User: The target is an HNH endonuclease from Lacticaseibacillus.

Target sequence: MNNRDRNHSFYLSRKWKYKREVIMKRYNYEDQEQRRYGRVVTATMIHHIYPLDTYPMLALESWNLLPLSQASHNRMHDRLSDEIVGPGIYWQQKRKKDFEKFFATKKIIPPTSKI

Starting minibinder: DEEEKLEKAKDILFKAARKNLSNPKDQWLFYSYIFPFLLAEADYDEEELEELGKKAVEYVKKVRESSGEEEEEEEES

The predicted pose of the binder on its target:
């Protein structure tokens, strides 16, 4: 099973659908990136701050899940490389202590991305 | 209760990966293939989670064999 098929199956799962709704309700269905700039925009999806492909163990961690509009989500990744850029890096930095705590507490080594 | 159950399941599976897979690449393969879809689709008791861990270790070794057939011949022979 490749990453695309695995990810597709995950997003259809009952546990993800439940978790998505919990997170959306927690944030009042508001785009959290636009909120940084004082704008109220409806969230239509959940972004994984640390991406699912690299960090499958973080798939359901609440601190890693961020309600966004499609427009804000598009700005989290470079269109050509699919690397996390700009505002995406801001959110990774904002959640860095949660990230470090997760791996320290579970006693596992975080995956290296491309290098 | 549901959150506690999921965290316990993750801990059992993380332990299985650490005990049976010695390098980070193999552990990443374990996490990459087991957590997003298997944990999302089913609820397991402890005995079932231990069996799932064994199956996941076998899967990782099978994937590594498929990916490393040429490398396996050179390094092990």
């Amino acid at each position: 099973m490749n990453n695309r098929d695995r990810n597709h199956s995950f997003y259809l799962s009952r546990k993800w659908k439940y978790k998505r709704e919990v997170i959306m309700k927690r944030y009042n269905y508001e785009d959290q990136e636009q909120r940084r700039y004082g704008r109220v925009v409806t969230a239509t999806m959940i972004h994984h701050i640390y991406p699912l492909d690299t960090y499958p163990m973080l798939a359901l961690e609440s601190w890693n899940l961020l309600p966004l509009s499609q427009a804000s989500h598009n700005r989290m990744h470079d269109r050509l490389s699919d690397e996390i850029v700009g505002p995406g890096i801001y959110w990774q930095q904002k959640r860095k202590k949660d990230f470090e705590k997760f791996f320290a507490t579970k006693k596992i080594i975080p995956p290296t991305s491309k290098i | 209760d549901e959150e506690e159950k999921l965290e316990k399941a993750k801990d059992i599976l993380f332990k299985a990966a650490r005990k049976n897979l010695s390098n980070p690449k193999d552990q990443w393969l374990f996490y990459s293939y087991i957590f997003p879809f298997l944990l999302a689709e089913a609820d397991y008791d402890e005995e079932e989670l231990e069996e799932l861990g064994k199956k996941a270790v076998e899967y990782v070794k099978k994937v590594r064999e498929s990916s490393g057939e040429e490398e396996e011949e050179e390094e092990e022979s």

Expert: All structures and outcomes here are computed predictions, with no binding measurements behind them.

User: The first mutant changes the binder's R to H at position 18 and D to F at position 43. R18, in helix 1, hydrogen-bonds to the backbone of target K106 and rests against target K107. D43, in a loop, forms a salt bridge with target K15.

Expert: Predicted binding is reduced, so the starting design remains the incumbent. The mutant cannot be placed reliably on the target. Losing either polar contact could be responsible.

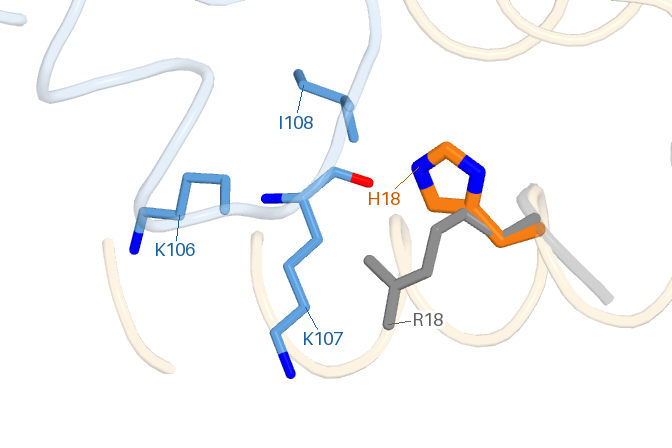
R to H at position 18, overlaid on the earlier pose near target K106, K107 and I108, with the old side chain gray, the new one orange and target residues blue. Here and below, any dashes link polar atoms that lie close in one sampled model; only those that persist from model to model count as bonds in the text.

User: What about R to L at position 18, with F to L at position 37? F37, in helix 2, only grazes target S9.

Expert: This is expected to be a weaker binder and is dropped. Its placement is uncertain, but leucine's side chain cannot make arginine's hydrogen bond, which may contribute.

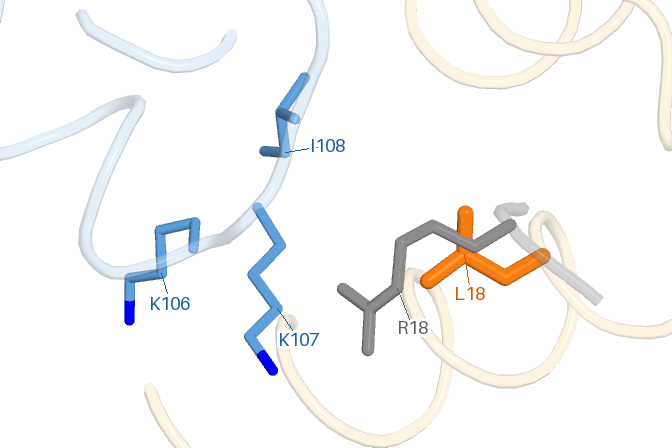
R to L at position 18, near target K106, K107 and I108.

User: And L to Y at position 6, with I to A at position 34? L6, in helix 1, brushes target L60, while I34, in helix 2, has no lasting target contact.

Expert: Predicted binding is greatly improved, making this the incumbent. Y6 lies against target K15 and L60, and binder W28 gains contacts with target Y55, M57 and F103. The larger ring may fill space while alanine lets helix 2 settle, though their effects cannot be separated.

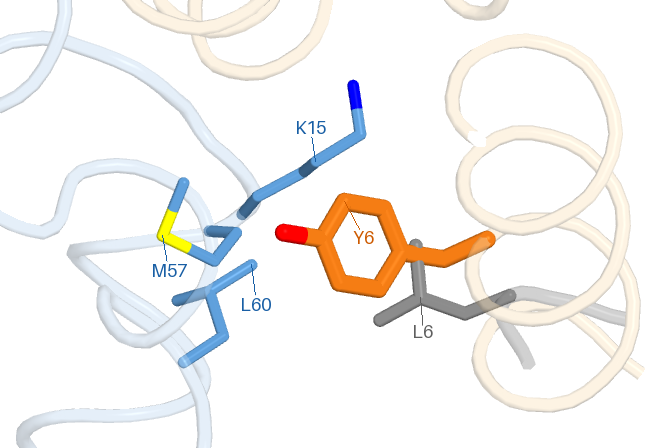
L to Y at position 6, near target K15, M57 and L60.

User: Next is E to Y at position 7, with R to K at position 18. E7, in helix 1, pairs with target K106 but sits near the like-charged target E61. R18 holds the backbone of target K106.

Expert: Predicted binding is reduced, and the incumbent stays. Y7 only skims target L60 and E61, while K18 hydrogen-bonds to the backbones of target K106 and K107. The lost salt bridge may outweigh any relief from repulsion.

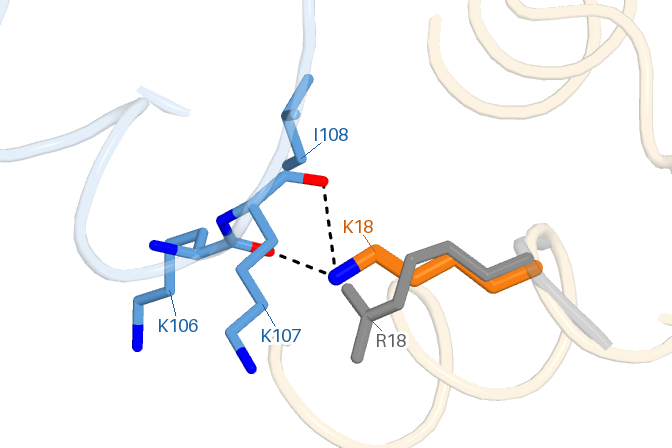
R to K at position 18, near target K106, K107 and I108.

User: How about Y to L at position 31 and S to K at position 32, both in helix 2? Y31 sits against target M57 and I108, and S32 lightly touches target R6 and P56.

Expert: This is expected to be a much stronger binder, and both substitutions carry forward. L31 keeps target I108, which binder R18 and Q27 now also reach. K32 brushes target D53, T54, P56 and M57. Leucine may permit a closer fit, and lysine may complement the acidic D53.

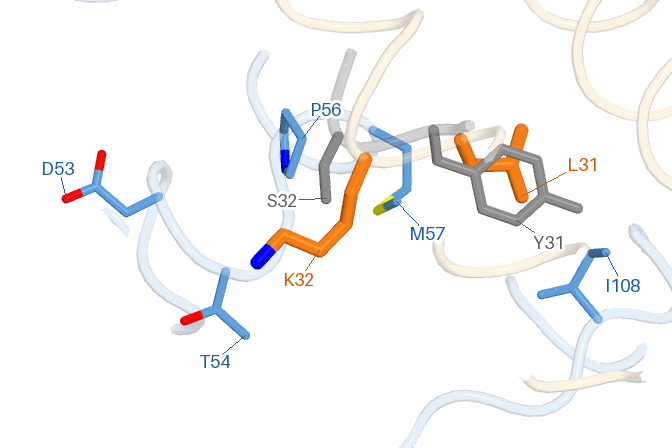
Y to L at position 31 and S to K at position 32, near target D53, T54, P56, M57 and I108.

User: What of Y to Q at position 6 and R to I at position 18? Y6 leans on target L60, and R18 contacts target K106, K107 and I108.

Expert: Predicted binding is sharply reduced, so neither is kept. The binder shifts, leaving Q6 in faint contact with target K15, Y18 and K19, and I18 with target I108. Losing both ring packing and a hydrogen bond probably loosens helix 1.

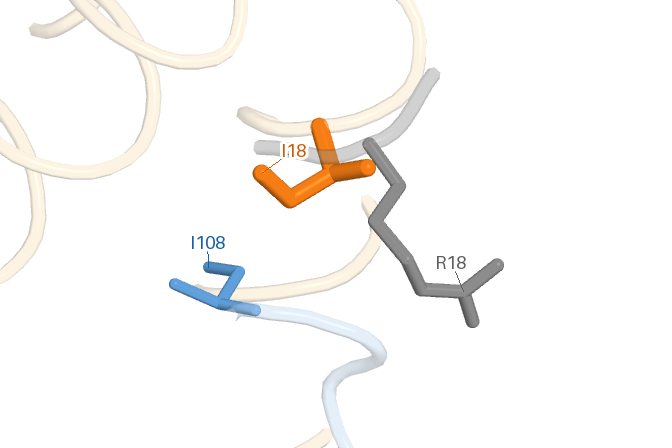
R to I at position 18, near target I108, with the old binder overlaid on the new pose.

User: Consider K to S at position 32 and D to S at position 45. K32 skims the target around D53, and the loop residue D45 makes no stable contact.

Expert: A much weaker binder is expected, and the incumbent holds. No dependable binding arrangement emerges. Lysine's charge may matter, but earlier designs dock with S32, so the loop substitution could also contribute.

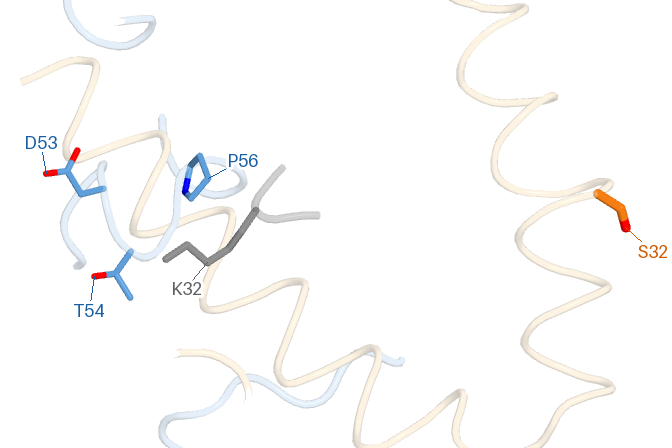
K to S at position 32, overlaid on the earlier pose near target D53, T54 and P56.

User: And Y to M at position 6 with K to G at position 32, replacing the ring on target L60 and the lysine near target D53?

Expert: Predicted binding is greatly reduced, and the mutant is discarded. There is no trustworthy complex to inspect, though glycine may destabilize helix 2 and methionine may replace the ring poorly.

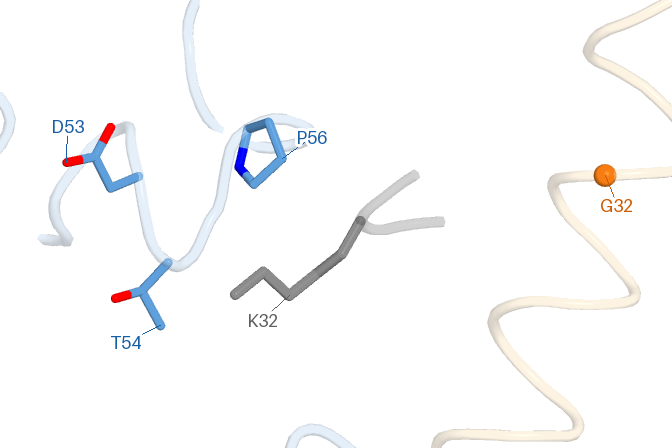
K to G at position 32, overlaid on the earlier pose near target D53, T54 and P56.

User: What about R to Y at position 18 and W to V at position 28? R18 bonds to the backbone of target K106. W28, in helix 2, nestles among target Y55, M57, F103, I108, P110 and P111.

Expert: This is expected to be a far weaker binder, so the incumbent stands. The mutant finds no convincing position. Valine is probably too small for that hydrophobic patch, although arginine is lost too.

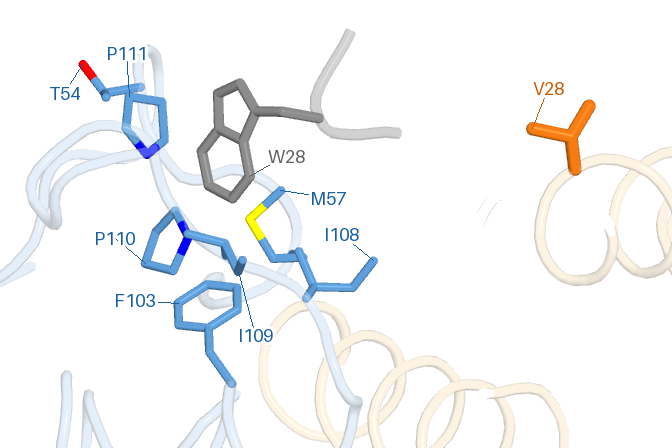
W to V at position 28, overlaid on the earlier pose near target M57, F103, I108, P110 and P111.

User: Now take K to M at position 32 and L to I at position 39. K32 lies near target D53, and L39, in helix 2, presses against target F10, P56 and A59.

Expert: Predicted binding is steeply reduced, and neither carries forward. The docking is unresolved. Methionine removes a charge, and isoleucine, branching nearer the backbone, may fit less well than leucine.

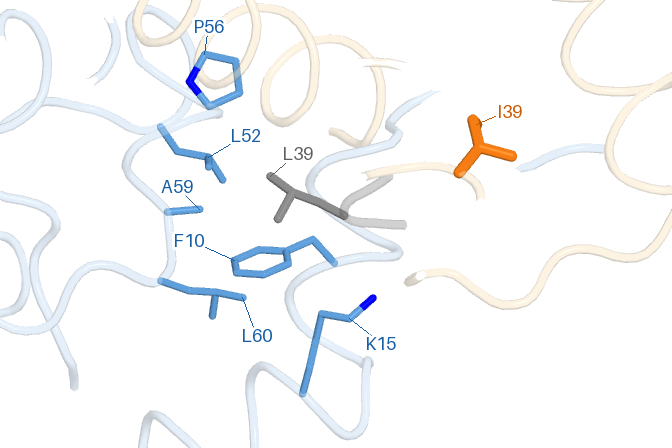
L to I at position 39, overlaid on the earlier pose near target F10, K15, P56 and A59.

User: How about P to S at position 36 and S to Q at position 77? P36, in helix 2, rests on target R6 and P56. The terminal S77 has no persistent contact.

Expert: Predicted binding is improved, and this becomes the incumbent. S36 hydrogen-bonds to target R6, and binder K32 settles onto target P56, though binder R18 loses target I108. Q77 stays unengaged, so the new bond or a more regular helix without proline is a plausible, untested explanation.

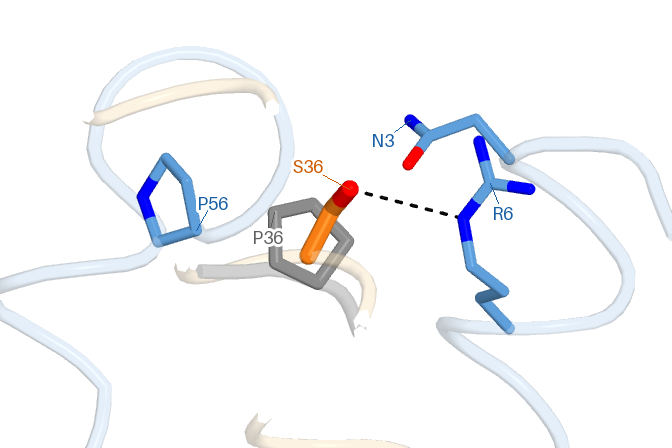
P to S at position 36, near target N3, R6 and P56.

User: And P to R at position 24 with F to I at position 37? In helix 2, P24 touches target I109 and F37 now lies against target R6.

Expert: Predicted binding is essentially unchanged, and the incumbent is retained. Both new residues keep the same partners, suggesting tolerant positions. Binder W28 loses target I108 and binder S36 its bond to target R6, at no evident net cost.

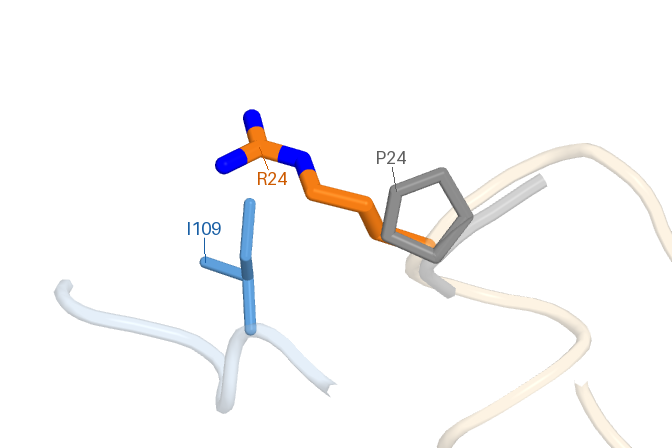
P to R at position 24, near target I109.

User: What of A to I at position 40 and A to D at position 42? A40 ends helix 2 against target R6, and A42, in the following loop, grazes target K15.

Expert: This is expected to bind about equally well and is not adopted. I40 contacts target R6, S9 and F10. D42 forms a salt bridge with target K15 and bonds to the backbone of target R14. Binder L38 replaces L39 in bonding to target K15, and S36 loses its bond to target R6, so gains and losses may cancel.

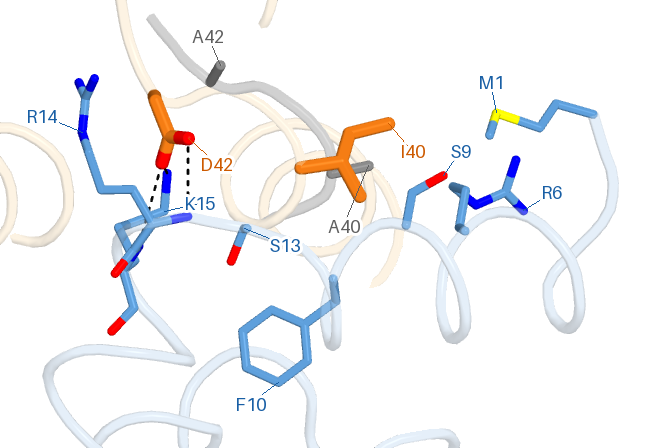
A to I at position 40 and A to D at position 42, near target R6, S9, F10, R14 and K15.

User: Next is F to A at position 14 with L to S at position 31. F14, in helix 1, fits against target M57, F102, K106 and I108, and L31 also meets I108.

Expert: Predicted binding is greatly reduced, leaving the incumbent in place. Both small residues reach only target I108. Binder E7 and D11 gain salt bridges with target K106, which apparently cannot replace the hydrophobic packing.

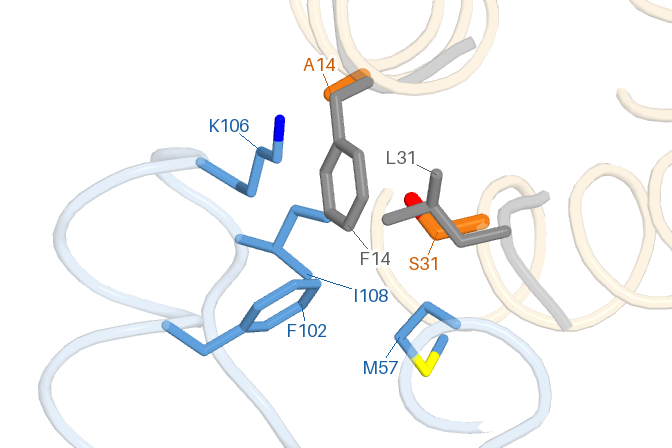
F to A at position 14 and L to S at position 31, near target M57, F102, K106 and I108.

User: And K to Y at position 32 with L to Q at position 38? K32 rests on target T54 and P56, while L38, in helix 2, just reaches target K15.

Expert: A far weaker binder is expected, and it is set aside. Y32 keeps that packing and hydrogen-bonds to target N3 and the backbone of target D53. However, binder F37 loses target R6, and binder L39 its backbone bond to target K15. The contacts do not clearly explain so large a drop.

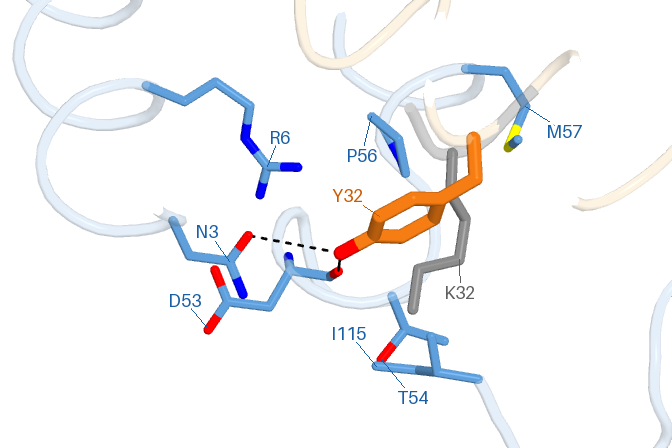
K to Y at position 32, near target N3, D53, T54 and P56.

User: What about S to N at position 36 and L to K at position 38, replacing the serine bonded to target R6 and the leucine beside target K15?

Expert: Predicted binding is strongly reduced, so neither is kept. N36 rests on target P56 instead, K38 has no stable partner, and binder L39 loses target F10 and P56. Lysine may be repelled by target K15, or leucine may help support the binder's fold.

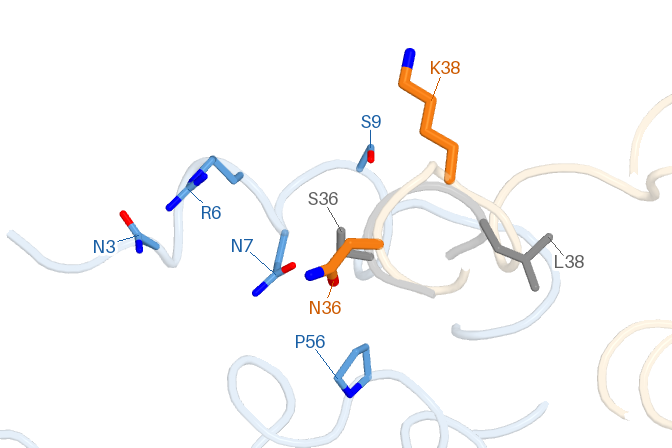
S to N at position 36 and L to K at position 38, near target N3, R6, N7, S9 and P56.

User: How about F to I at position 37 and E to A at position 58? F37 lies against target R6, and E58, in helix 3, has no regular target contact.

Expert: Predicted binding is about unchanged, and the incumbent remains. I37 only brushes target R6, and binder S36 loses its bond there, suggesting that neither the ring nor that bond is essential.

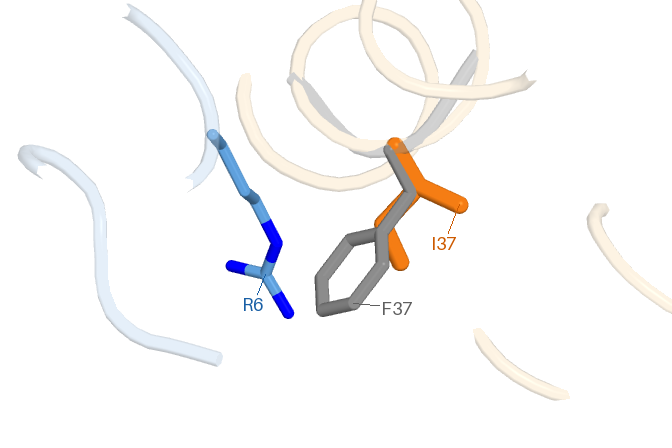
F to I at position 37, near target R6.

User: Which design is best overall?

Expert: The incumbent, which is expected to be a much stronger binder than the start. It carries L to Y at position 6, Y to L at position 31, S to K at position 32, I to A at position 34, P to S at position 36 and S to Q at position 77.

Final sequence: DEEEKYEKAKDILFKAARKNLSNPKDQWLFLKYAFSFLLAEADYDEEELEELGKKAVEYVKKVRESSGEEEEEEEEQ

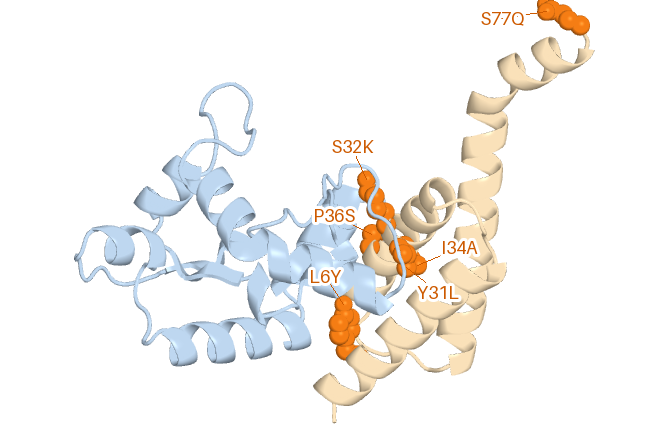
The final complex, with the target pale blue, the binder pale orange and side chains that differ from the start as orange spheres.

User: What does this target want from a binder?

Expert: Substitutions come in pairs, so individual roles are inferred. The predictions favor a hydrophobic center, with binder F14, W28, L31 and F35 covering the patch around target M57 and I108. Beside it, they favor an aromatic at position 6 against target L60, and leucine at 39 against target F10, P56 and A59.

Among polar residues, they favor arginine at binder position 18 for the backbone of target K106, lysine at 32 near target D53, and serine at 36, although its hydrogen bond seems dispensable. Binder positions 24, 37, 40 and 42 tolerate some change.

The predictions argue against shrinking binder F14 or W28, replacing Y6, R18 or K32, or making L38 polar. Extra hydrogen bonds and salt bridges do not reliably improve predicted binding.